Engineer: The target is the Peptidase S24/S26A/S26B/S26C domain-containing protein from Lacticaseibacillus sharpeae.

Target sequence: MGKYAGDDDLFITNINGESMNRVIPNHSLVIIKHVDSFQDLYDGEIVIFSEDDESYSVKRFYNDKHMQIINFAPDSSDSSYHPINFRYEDMSDVKIIGRVVSALIEF

Starting minibinder: QSARRVVVLDLFPAPRTEAERAERRRTRRRKERVARELARDNGSREVILFNDGGGSDPADRQRFRDLLAQ

In silico complex, binder last:
């Protein structure tokens, strides 16, 4: 069964930054499936999200259900990128675009 | 199986220099080619393009929000 199976929309964008460069090089194209709620995501998935509708970030998603904390972690060779944490109550200010299901790397 | 729609997003801040505009055009053309191929391979009926200069155009932001609500 193909990775894009189902009747969902597919979104295509490009990565602009180095926060995930161990997995997705800068300038790669990514294919995204939309997700409405962080409750539909699994730990380790790569997500695109925004805090202000003007800039978008790509990070690994982790959900600590005991502490009720969402952690968005970089996967980068650049140590200047840091995890971003949100309490569940603060997630209403975060717009999740979706999870990355594929990347196309251009040499 | 098929995707309902293939939606091309431009999530960069608005370009400020000619070099940035040129890079945005190249990247957009590549995204459009990939989107058309993906739509063909998945039997999608529709390819939708957003030219949202990094979210700076309120009309494009509203179109994107409306799309996600569908």
């Amino acid at each position: 069964m193909g990775k894009y199976a189902g009747d969902d929309d597919l979104f295509i964008t490009n990565i602009n930054g180095e926060s995930m460069n161990r997995v997705i090089p800068n300038h790669s194209l990514v294919i995204i499936k939309h997700v409405d709620s962080f409750q539909d995501l699994y730990d380790g998935e790569i997500v695109i999200f925004s805090e202000d509708d003007e800039s978008y970030s790509v990070k690994r998603f982790y959900n600590d259900k005991h502490m009720q904390i969402i952690n968005f972690a970089p996967d980068s060779s650049d140590s200047s990128y840091h995890p971003i944490n949100f309490r569940y109550e603060d997630m209403s200010d975060v717009k999740i675009i979706g999870r990355v299901v594929s990347a196309l790397i251009e040499f | 199986q098929s995707a309902r729609r293939v939606v091309v997003l431009d999530l960069f801040p608005a370009p400020r220099t000619e070099a940035e505009r040129a890079e945005r055009r190249r990247t957009r053309r590549r995204k459009e080619r990939v989107a058309r191929e993906l739509a063909r391979d998945n039997g999608s009926r529709e390819v939708i393009l957003f030219n949202d200069g990094g979210g700076s155009d309120p009309a494009d932001r509203q179109r994107f929000r409306d799309l996600l609500a569908q």

Analyst: All structures and binding effects here are computed predictions, with no experimental test behind them.

Engineer: What do p.Val7Lys and p.Leu11Phe do? Binder Val7 pairs its strand backbone with target Leu10 and Ile12 and rests against Phe11. Binder Leu11 contacts target Thr13 and Tyr56.

Analyst: The mutant ranks far lower, with no reliable binding mode. Lysine may put a charge against a nonpolar surface, or phenylalanine may crowd the loop.

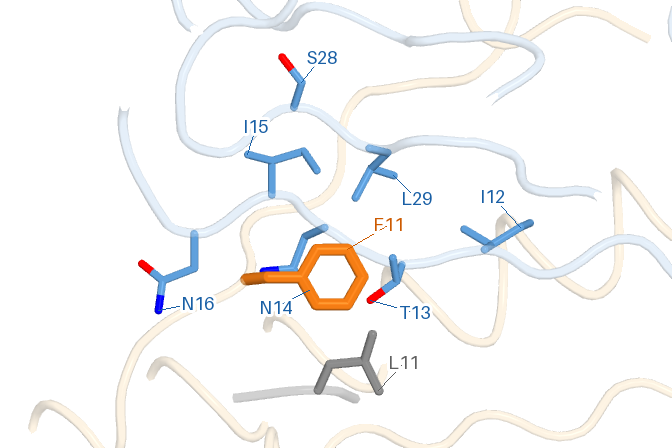
Binder p.Leu11Phe overlaid on the parent pose near target Thr13, Asn14 and Asn16, with the old side chain gray, the new orange and target residues blue. These views use one predicted model apiece and draw its polar contacts as dashes; only those that persist from model to model count as bonds in the text.

Engineer: And p.Val7Leu with p.Val34Leu? Binder Val34, in the first helix, lies against target Leu29.

Analyst: It ranks lower, and its placement is uncertain. Both side chains stay hydrophobic, so size or shape may matter. Valine also suits a strand better than leucine does.

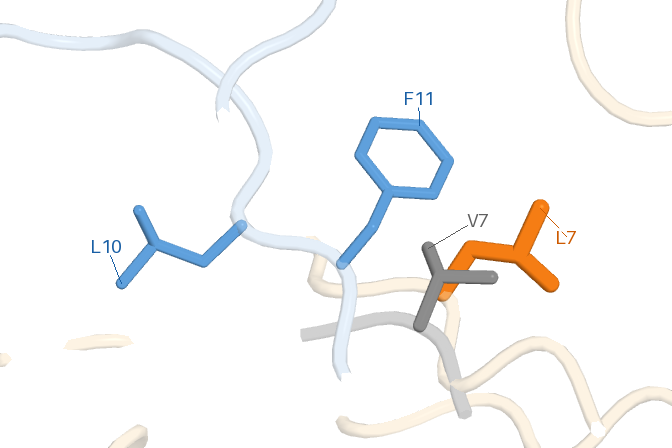
Binder p.Val7Leu overlaid on the parent pose beside target Leu10 and Phe11.

Engineer: In the binder's second helix, Phe64 contacts target Phe11 and Ile97, while Arg65 grazes Asp53. What about p.Phe64Ala and p.Arg65Met?

Analyst: Far lower, without a dependable pose. Removing the ring probably leaves a hydrophobic gap, though the lost charge could contribute.

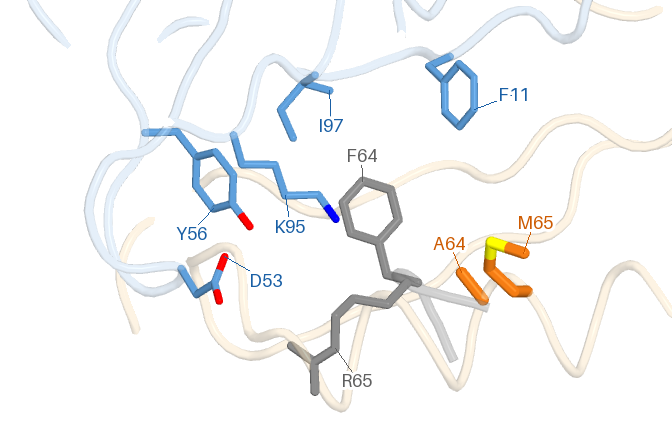
Binder p.Phe64Ala and p.Arg65Met overlaid on the parent pose near target Phe11, Asp53 and Ile97.

Engineer: Take p.Lys31Leu, p.Ser44Ala and p.Gly54Leu. Binder Lys31, in the first helix, lies against target Ile12, Thr13, Asn14 and Leu29, hydrogen-bonding to Asn14. In the binder's loops, Ser44 has no lasting contact and Gly54 brushes target Glu54.

Analyst: This ranks higher and becomes the parent sequence. Leu31 keeps target Ile12, Thr13 and Leu29 but gives up Asn14. Ala44 stays clear, and Leu54 skims target Asp53, Glu54 and Tyr56. The backbone of binder Leu11 gains hydrogen bonds to target Asn14 and Asn16. Leucine plausibly suits the largely nonpolar patch better than lysine, but its share of the gain isn't isolated.

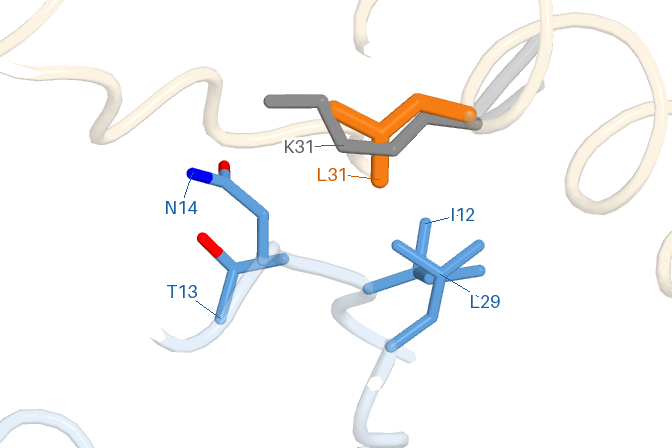
Binder p.Lys31Leu beside target Ile12, Thr13, Asn14 and Leu29.

Engineer: What happens with p.Leu31Val at that patch, plus p.Val6Ile? Binder Val6, in the strand, only grazes target Leu10 and Ile12.

Analyst: The ranking falls sharply, and no trustworthy pose emerges. Valine branches next to the backbone, which may suit this helix and patch poorly. Ile6 could also be responsible.

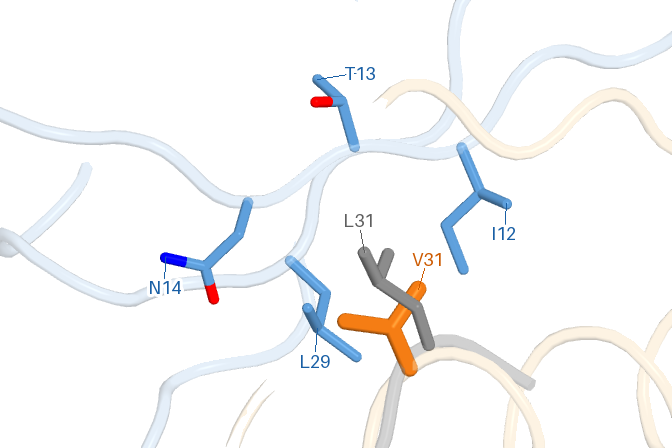
Binder p.Leu31Val near target Ile12, Thr13, Asn14 and Leu29.

Engineer: Consider p.Thr27Val, p.Arg30His and p.Leu68Ala. Binder Thr27 touches target Asn14. Binder Arg30 hydrogen-bonds to the backbone of target His27, rests on Leu29 and forms a salt bridge with Glu106. Binder Leu68 contacts target Phe11 and His34.

Analyst: Together they rank far lower and leave the pose unresolved. Histidine lacks arginine's reach and dependable charge, and alanine would cover less of target Phe11. Either could hurt.

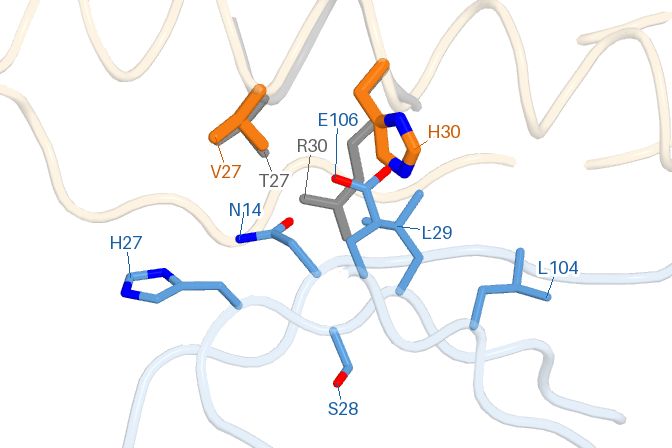
Binder p.Arg30His and p.Thr27Val overlaid on the parent pose near target Asn14, His27, Leu29 and Glu106.

Engineer: How about p.Ser2Thr and p.Val7Pro? Binder Ser2 skims target Ala5, Gly6 and Asp7, while Val7 pairs with the target strand.

Analyst: That mutant ranks much lower, with no convincing placement. Proline has no backbone NH to donate, so it probably disrupts the pairing.

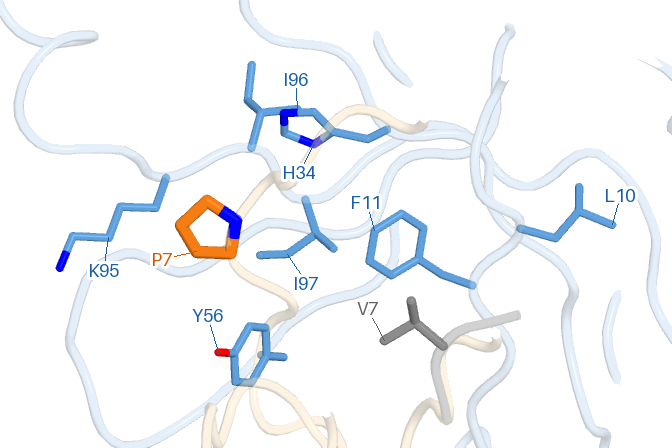
Binder p.Val7Pro overlaid on the parent pose near target Leu10 and Phe11.

Engineer: Suppose we combine p.Leu11Ile, p.Arg30Trp and p.Phe64Leu. The original residues contact target Thr13 and Tyr56, Leu29 and Glu106, and Phe11 and Ile97, respectively.

Analyst: The combination ranks far lower, and the binding mode is unclear. Tryptophan cannot form the salt bridge, and the other mutations reshape hydrophobic contacts, so the cause can't be separated out.

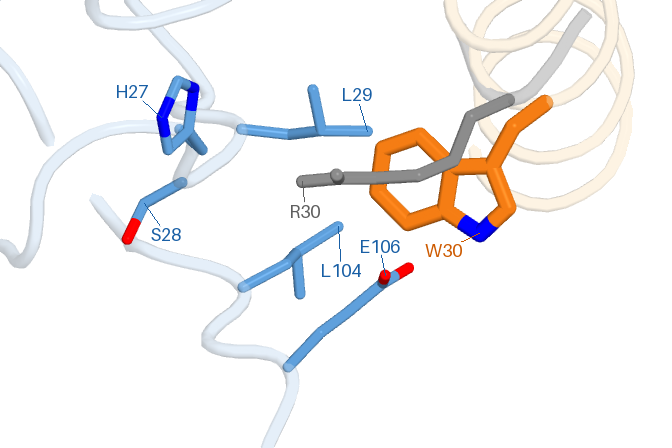
Binder p.Arg30Trp overlaid on the parent pose near target His27, Leu29 and Glu106.

Engineer: What about p.Thr27Ile and p.Asp52Ile? Binder Thr27 sits against target Asn14, and Asp52, in a loop, has no persistent contact.

Analyst: The pair ranks far higher and is carried forward in the parent sequence. Ile27 still touches target Asn14, and Ile52 now lies against target Tyr56, although a few contacts elsewhere disappear. Covering that aromatic ring may help, as may removing a negative charge near the target's acidic loop. Neither mutation is tested alone.

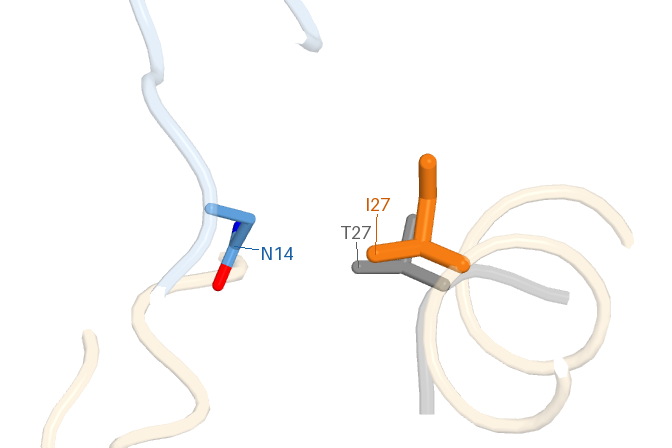
Binder p.Thr27Ile beside target Asn14.

Engineer: Now p.Leu11Glu, p.Leu38Val and p.Arg65Gln. Binder Leu11 contacts target Thr13 and Tyr56, Leu38 contacts target Met1, Leu10 and Ile31, and Arg65 grazes target Asp53.

Analyst: They rank far lower, and the binder shifts. Glu11 keeps the backbone hydrogen bonds and target Tyr56 but loses Thr13. Val38 trades target Met1 and Leu10 for Ile12, and binder Val8 and Leu31 both leave that Ile12. Gln65 gains hydrogen bonds to target Tyr56 and Lys95, apparently too little to offset the disturbed packing.

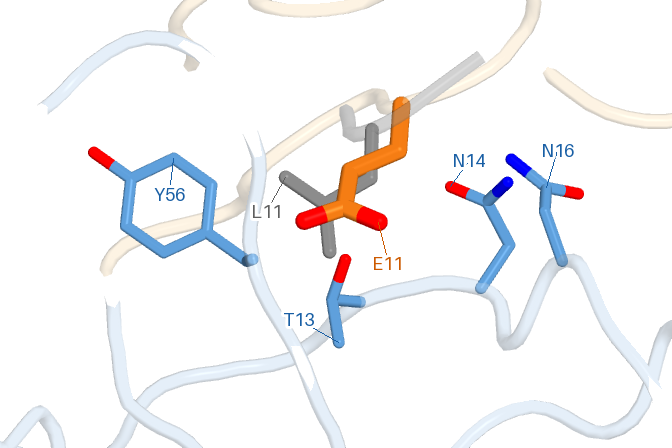
Binder p.Leu11Glu near target Thr13, Asn14, Asn16 and Tyr56.

Engineer: How do p.Val8Tyr, p.Leu9Glu, p.Asp10His and p.Arg30Phe fare? In the binder strand, Val8 touches target Ile12, Leu9 rests on target Phe11 and hydrogen-bonds through its backbone to Ile12 and Thr13, and Asp10 brushes target Asn14. Binder Arg30 pairs with target Glu106.

Analyst: They rank well below the parent sequence, with no credible pose. A carboxylate against target Phe11 and the loss of the salt bridge are both plausible costs.

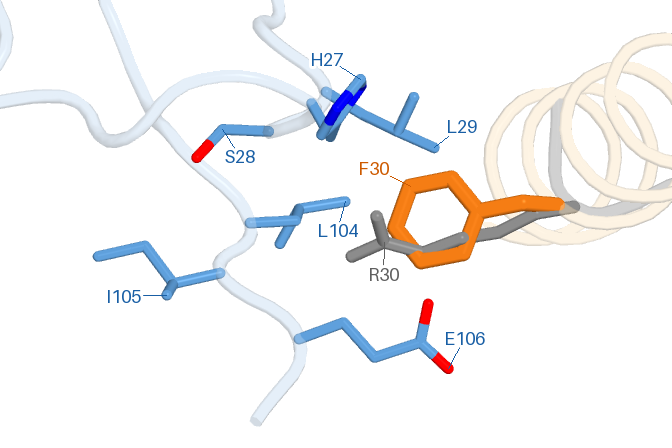
Binder p.Arg30Phe overlaid on the parent pose near target His27, Leu29, Leu104 and Glu106.

Engineer: And p.Leu9Val, p.Asp10Asn and p.Val34Pro? Besides the strand contacts just described, binder Val34 now touches target Met1, Ile12, Leu29 and Leu104.

Analyst: Far lower, and the prediction settles on no pose. Proline could distort the first helix where it meets that hydrophobic surface, though the strand mutations may matter too.

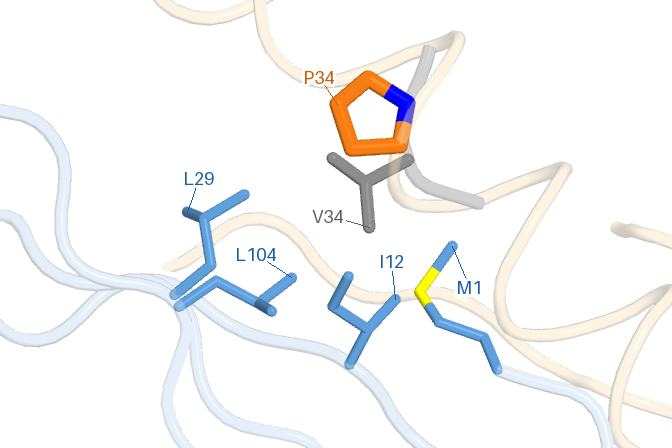
Binder p.Val34Pro overlaid on the parent pose near target Met1, Ile12, Leu29 and Leu104.

Engineer: What if p.Asp10Asn comes with p.Asp41Arg? Binder Asp10 grazes target Asn14, and Asp41, in the first helix, touches target Met1.

Analyst: The mutant ranks far lower. Asn10 still grazes target Asn14, while Arg41 makes no lasting contact. Losing Met1 may matter, as may the added positive charge on an arginine-rich binder, but the contacts hardly explain so large a drop.

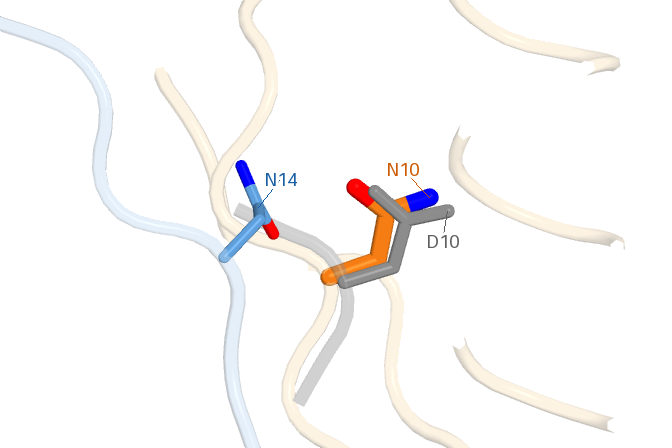
Binder p.Asp10Asn beside target Asn14.

Engineer: Take p.Phe12Gly, p.Arg24Tyr, p.Arg25Glu and p.Leu67Phe. Binder Phe12 skims target Asn14 and Asn16, neither arginine has a stable contact, and binder Leu67 brushes target Asp9 and Phe11.

Analyst: This one ranks higher, so all four enter the parent sequence. Gly12 and Phe67 touch the target only lightly, and Tyr24 and Glu25 stay clear. Binder Arg4 gains contacts with target Gly6 and Asp7, and Leu68 with target His34, while binder Leu11 loses its backbone hydrogen bonds. The contacts offer no clear explanation, though less charge repulsion within the first helix might help.

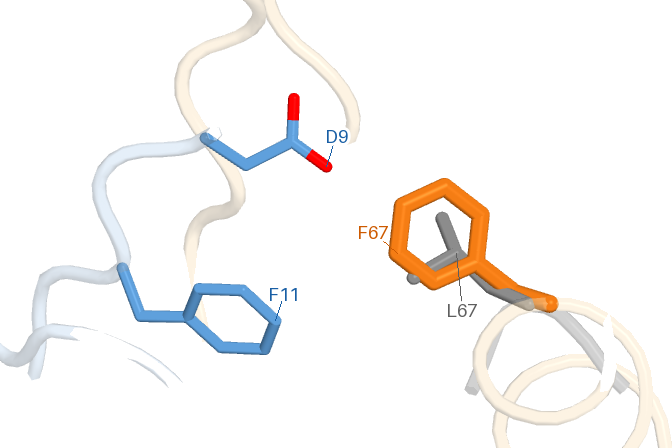
Binder p.Leu67Phe near target Asp9 and Phe11.

Engineer: What of p.Ala3Gly, p.Arg30Ser and p.Leu38Ile? Binder Ala3 grazes target Asp7. Arg30 bonds to target Glu106 and the backbone of His27 and Leu104, and Leu38 contacts target Met1, Tyr4, Leu10 and Ile31.

Analyst: The result ranks lower. Gly3 still grazes target Asp7, Ser30 loses arginine's bonds, and Ile38 exchanges target Tyr4 and Leu10 for Ile12. New backbone hydrogen bonds to target Asn14 and Asn16 apparently don't compensate.

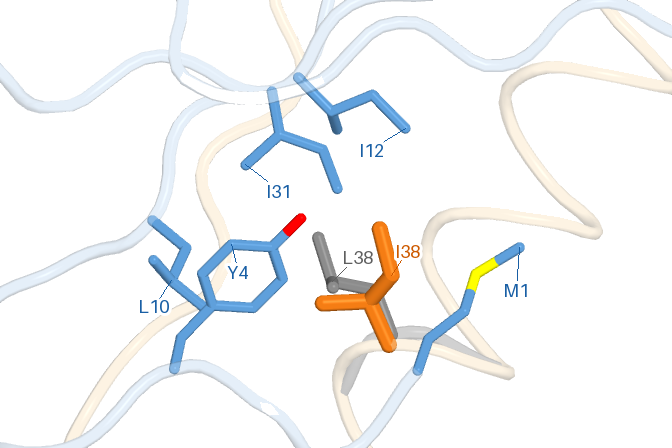
Binder p.Leu38Ile near target Met1, Tyr4, Leu10, Ile12 and Ile31.

Engineer: Consider p.Arg5Gln, p.Asp41Lys, p.Leu54Val and p.Arg61Ala. Binder Arg5 pairs with the target strand and forms a salt bridge with Asp9. Binder Asp41 hydrogen-bonds to the backbone of target Met1. Target Glu54 shares a backbone bond with binder Leu54 and a salt bridge with Arg61.

Analyst: The mutant ranks far lower and docks differently. Gln5 ends up at target Glu106 and Val54 at target Gly44, while Lys41 and Ala61 have no firm contact. The lost salt bridges may have helped orient the binder.

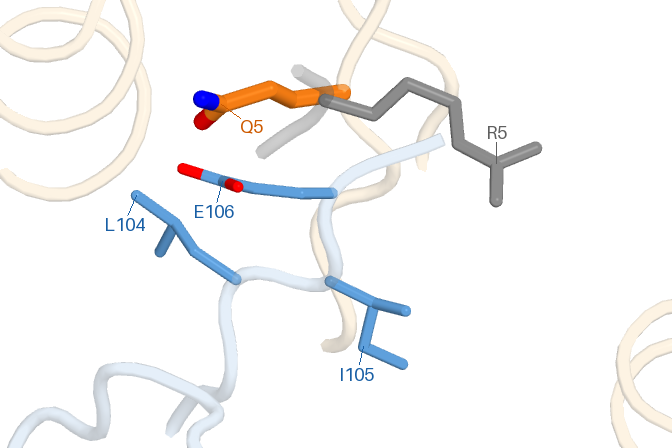
Binder p.Arg5Gln near target Leu104, Ile105 and Glu106, with the parent binder overlaid on the new pose.

Engineer: How about p.Leu9Tyr, p.Asp41Ser and p.Arg65Trp? Binder Leu9 rests on target Phe11, Asp41 holds target Met1, and Arg65 now forms a salt bridge with target Asp53, close to the like-charged Lys95.

Analyst: These rank far lower. Tyr9 keeps the backbone pairing and adds packing against target Thr13, Ile32 and Ile97, and Trp65 lies against target Tyr56, Lys95 and Ile97. However, Ser41 lets go of Met1, and the salt bridges from binder positions 26 and 65 vanish. Extra aromatic contact seemingly cannot replace those interactions, or it crowds the site.

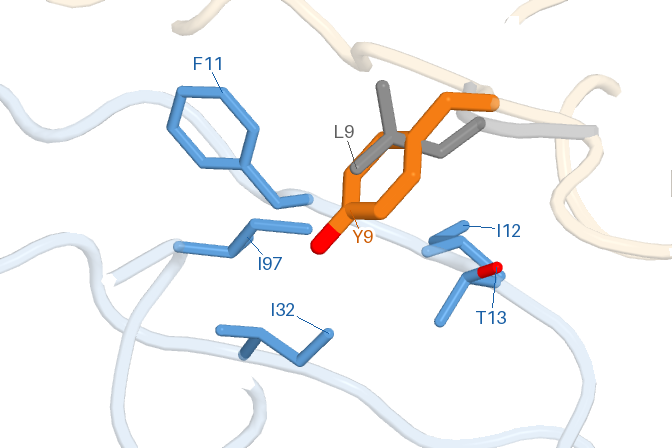
Binder p.Leu9Tyr near target Phe11, Thr13, Ile32 and Ile97.

Engineer: And p.Val6Ile, p.Leu9Ile, p.Leu31Ile and p.Arg61Pro? Binder Val6 skims target Leu10 and Ile12, Leu9 rests on target Phe11, Leu31 contacts target Ile12, Thr13 and Leu29, and Arg61 pairs with target Glu54.

Analyst: The ranking is far lower. Ile6 settles against target Leu10 and Ile9 keeps leucine's contacts, but Ile31 swaps target Ile12 and Thr13 for Asn14. Pro61 loses the salt bridge and may distort the second helix. Branching near the backbone may be unwelcome at position 31, although both such mutants also carry p.Val6Ile.

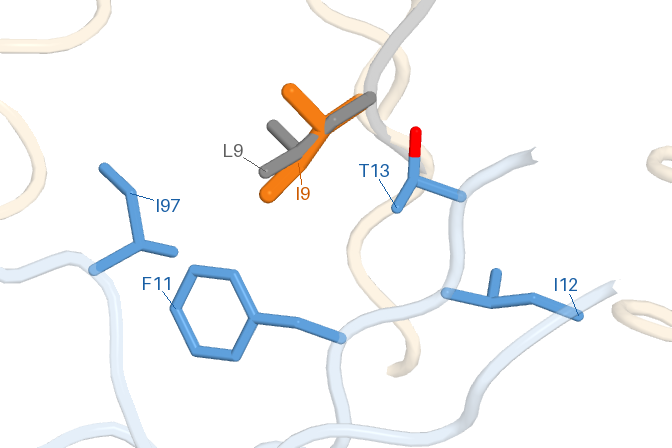
Binder p.Leu9Ile near target Phe11, Ile12, Thr13 and Ile97.

Engineer: Which design comes out best?

Analyst: The one carrying p.Phe12Gly, p.Arg24Tyr, p.Arg25Glu, p.Thr27Ile, p.Lys31Leu, p.Ser44Ala, p.Asp52Ile, p.Gly54Leu and p.Leu67Phe. It ranks far higher than the start, with a confidently predicted interface.

Final sequence: QSARRVVVLDLGPAPRTEAERAEYERIRRRLERVARELARDNGAREVILFNIGLGSDPADRQRFRDFLAQ

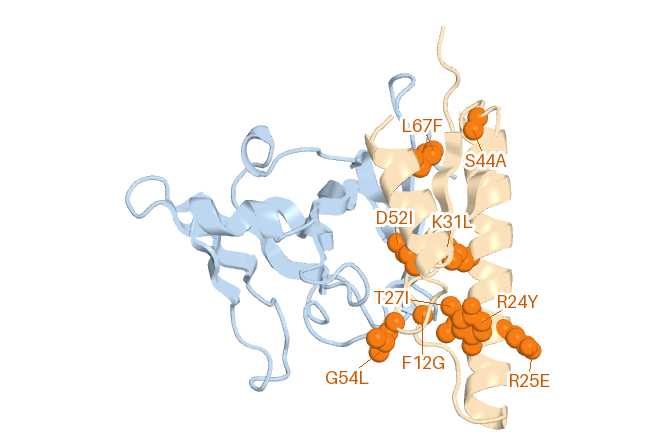
The final complex, with the target pale blue, the binder pale orange and side chains that differ from the start as orange spheres.

Engineer: So what does this target want from a binder?

Analyst: The predictions favor a strand that pairs with target Leu10 to Ile12 through binder Arg5, Val7 and Leu9, with hydrophobic side chains on both faces. On one, binder Val7, Leu9, Phe64 and Leu68 surround target Phe11, while Leu11 and Ile52 cover target Tyr56. On the other, binder Leu31, Val34 and Leu38 cover the surface formed by target Leu10, Ile12, Leu29 and Ile31, with binder Ile27 at its edge.

Around that core, they favor binder arginines facing target acids: Arg5 with Asp9, Arg26 and Arg30 with Glu106, Arg61 with Glu54, and Arg65 with Asp53. Binder Asp41 against target Met1 also looks worth keeping.

They disfavor prolines in the strand or helices, charges at the hydrophobic positions, and replacing Arg30. Even conservative swaps in the core appear in lower-ranking mutants. Every mutant combines mutations, so each single-position preference remains an inference.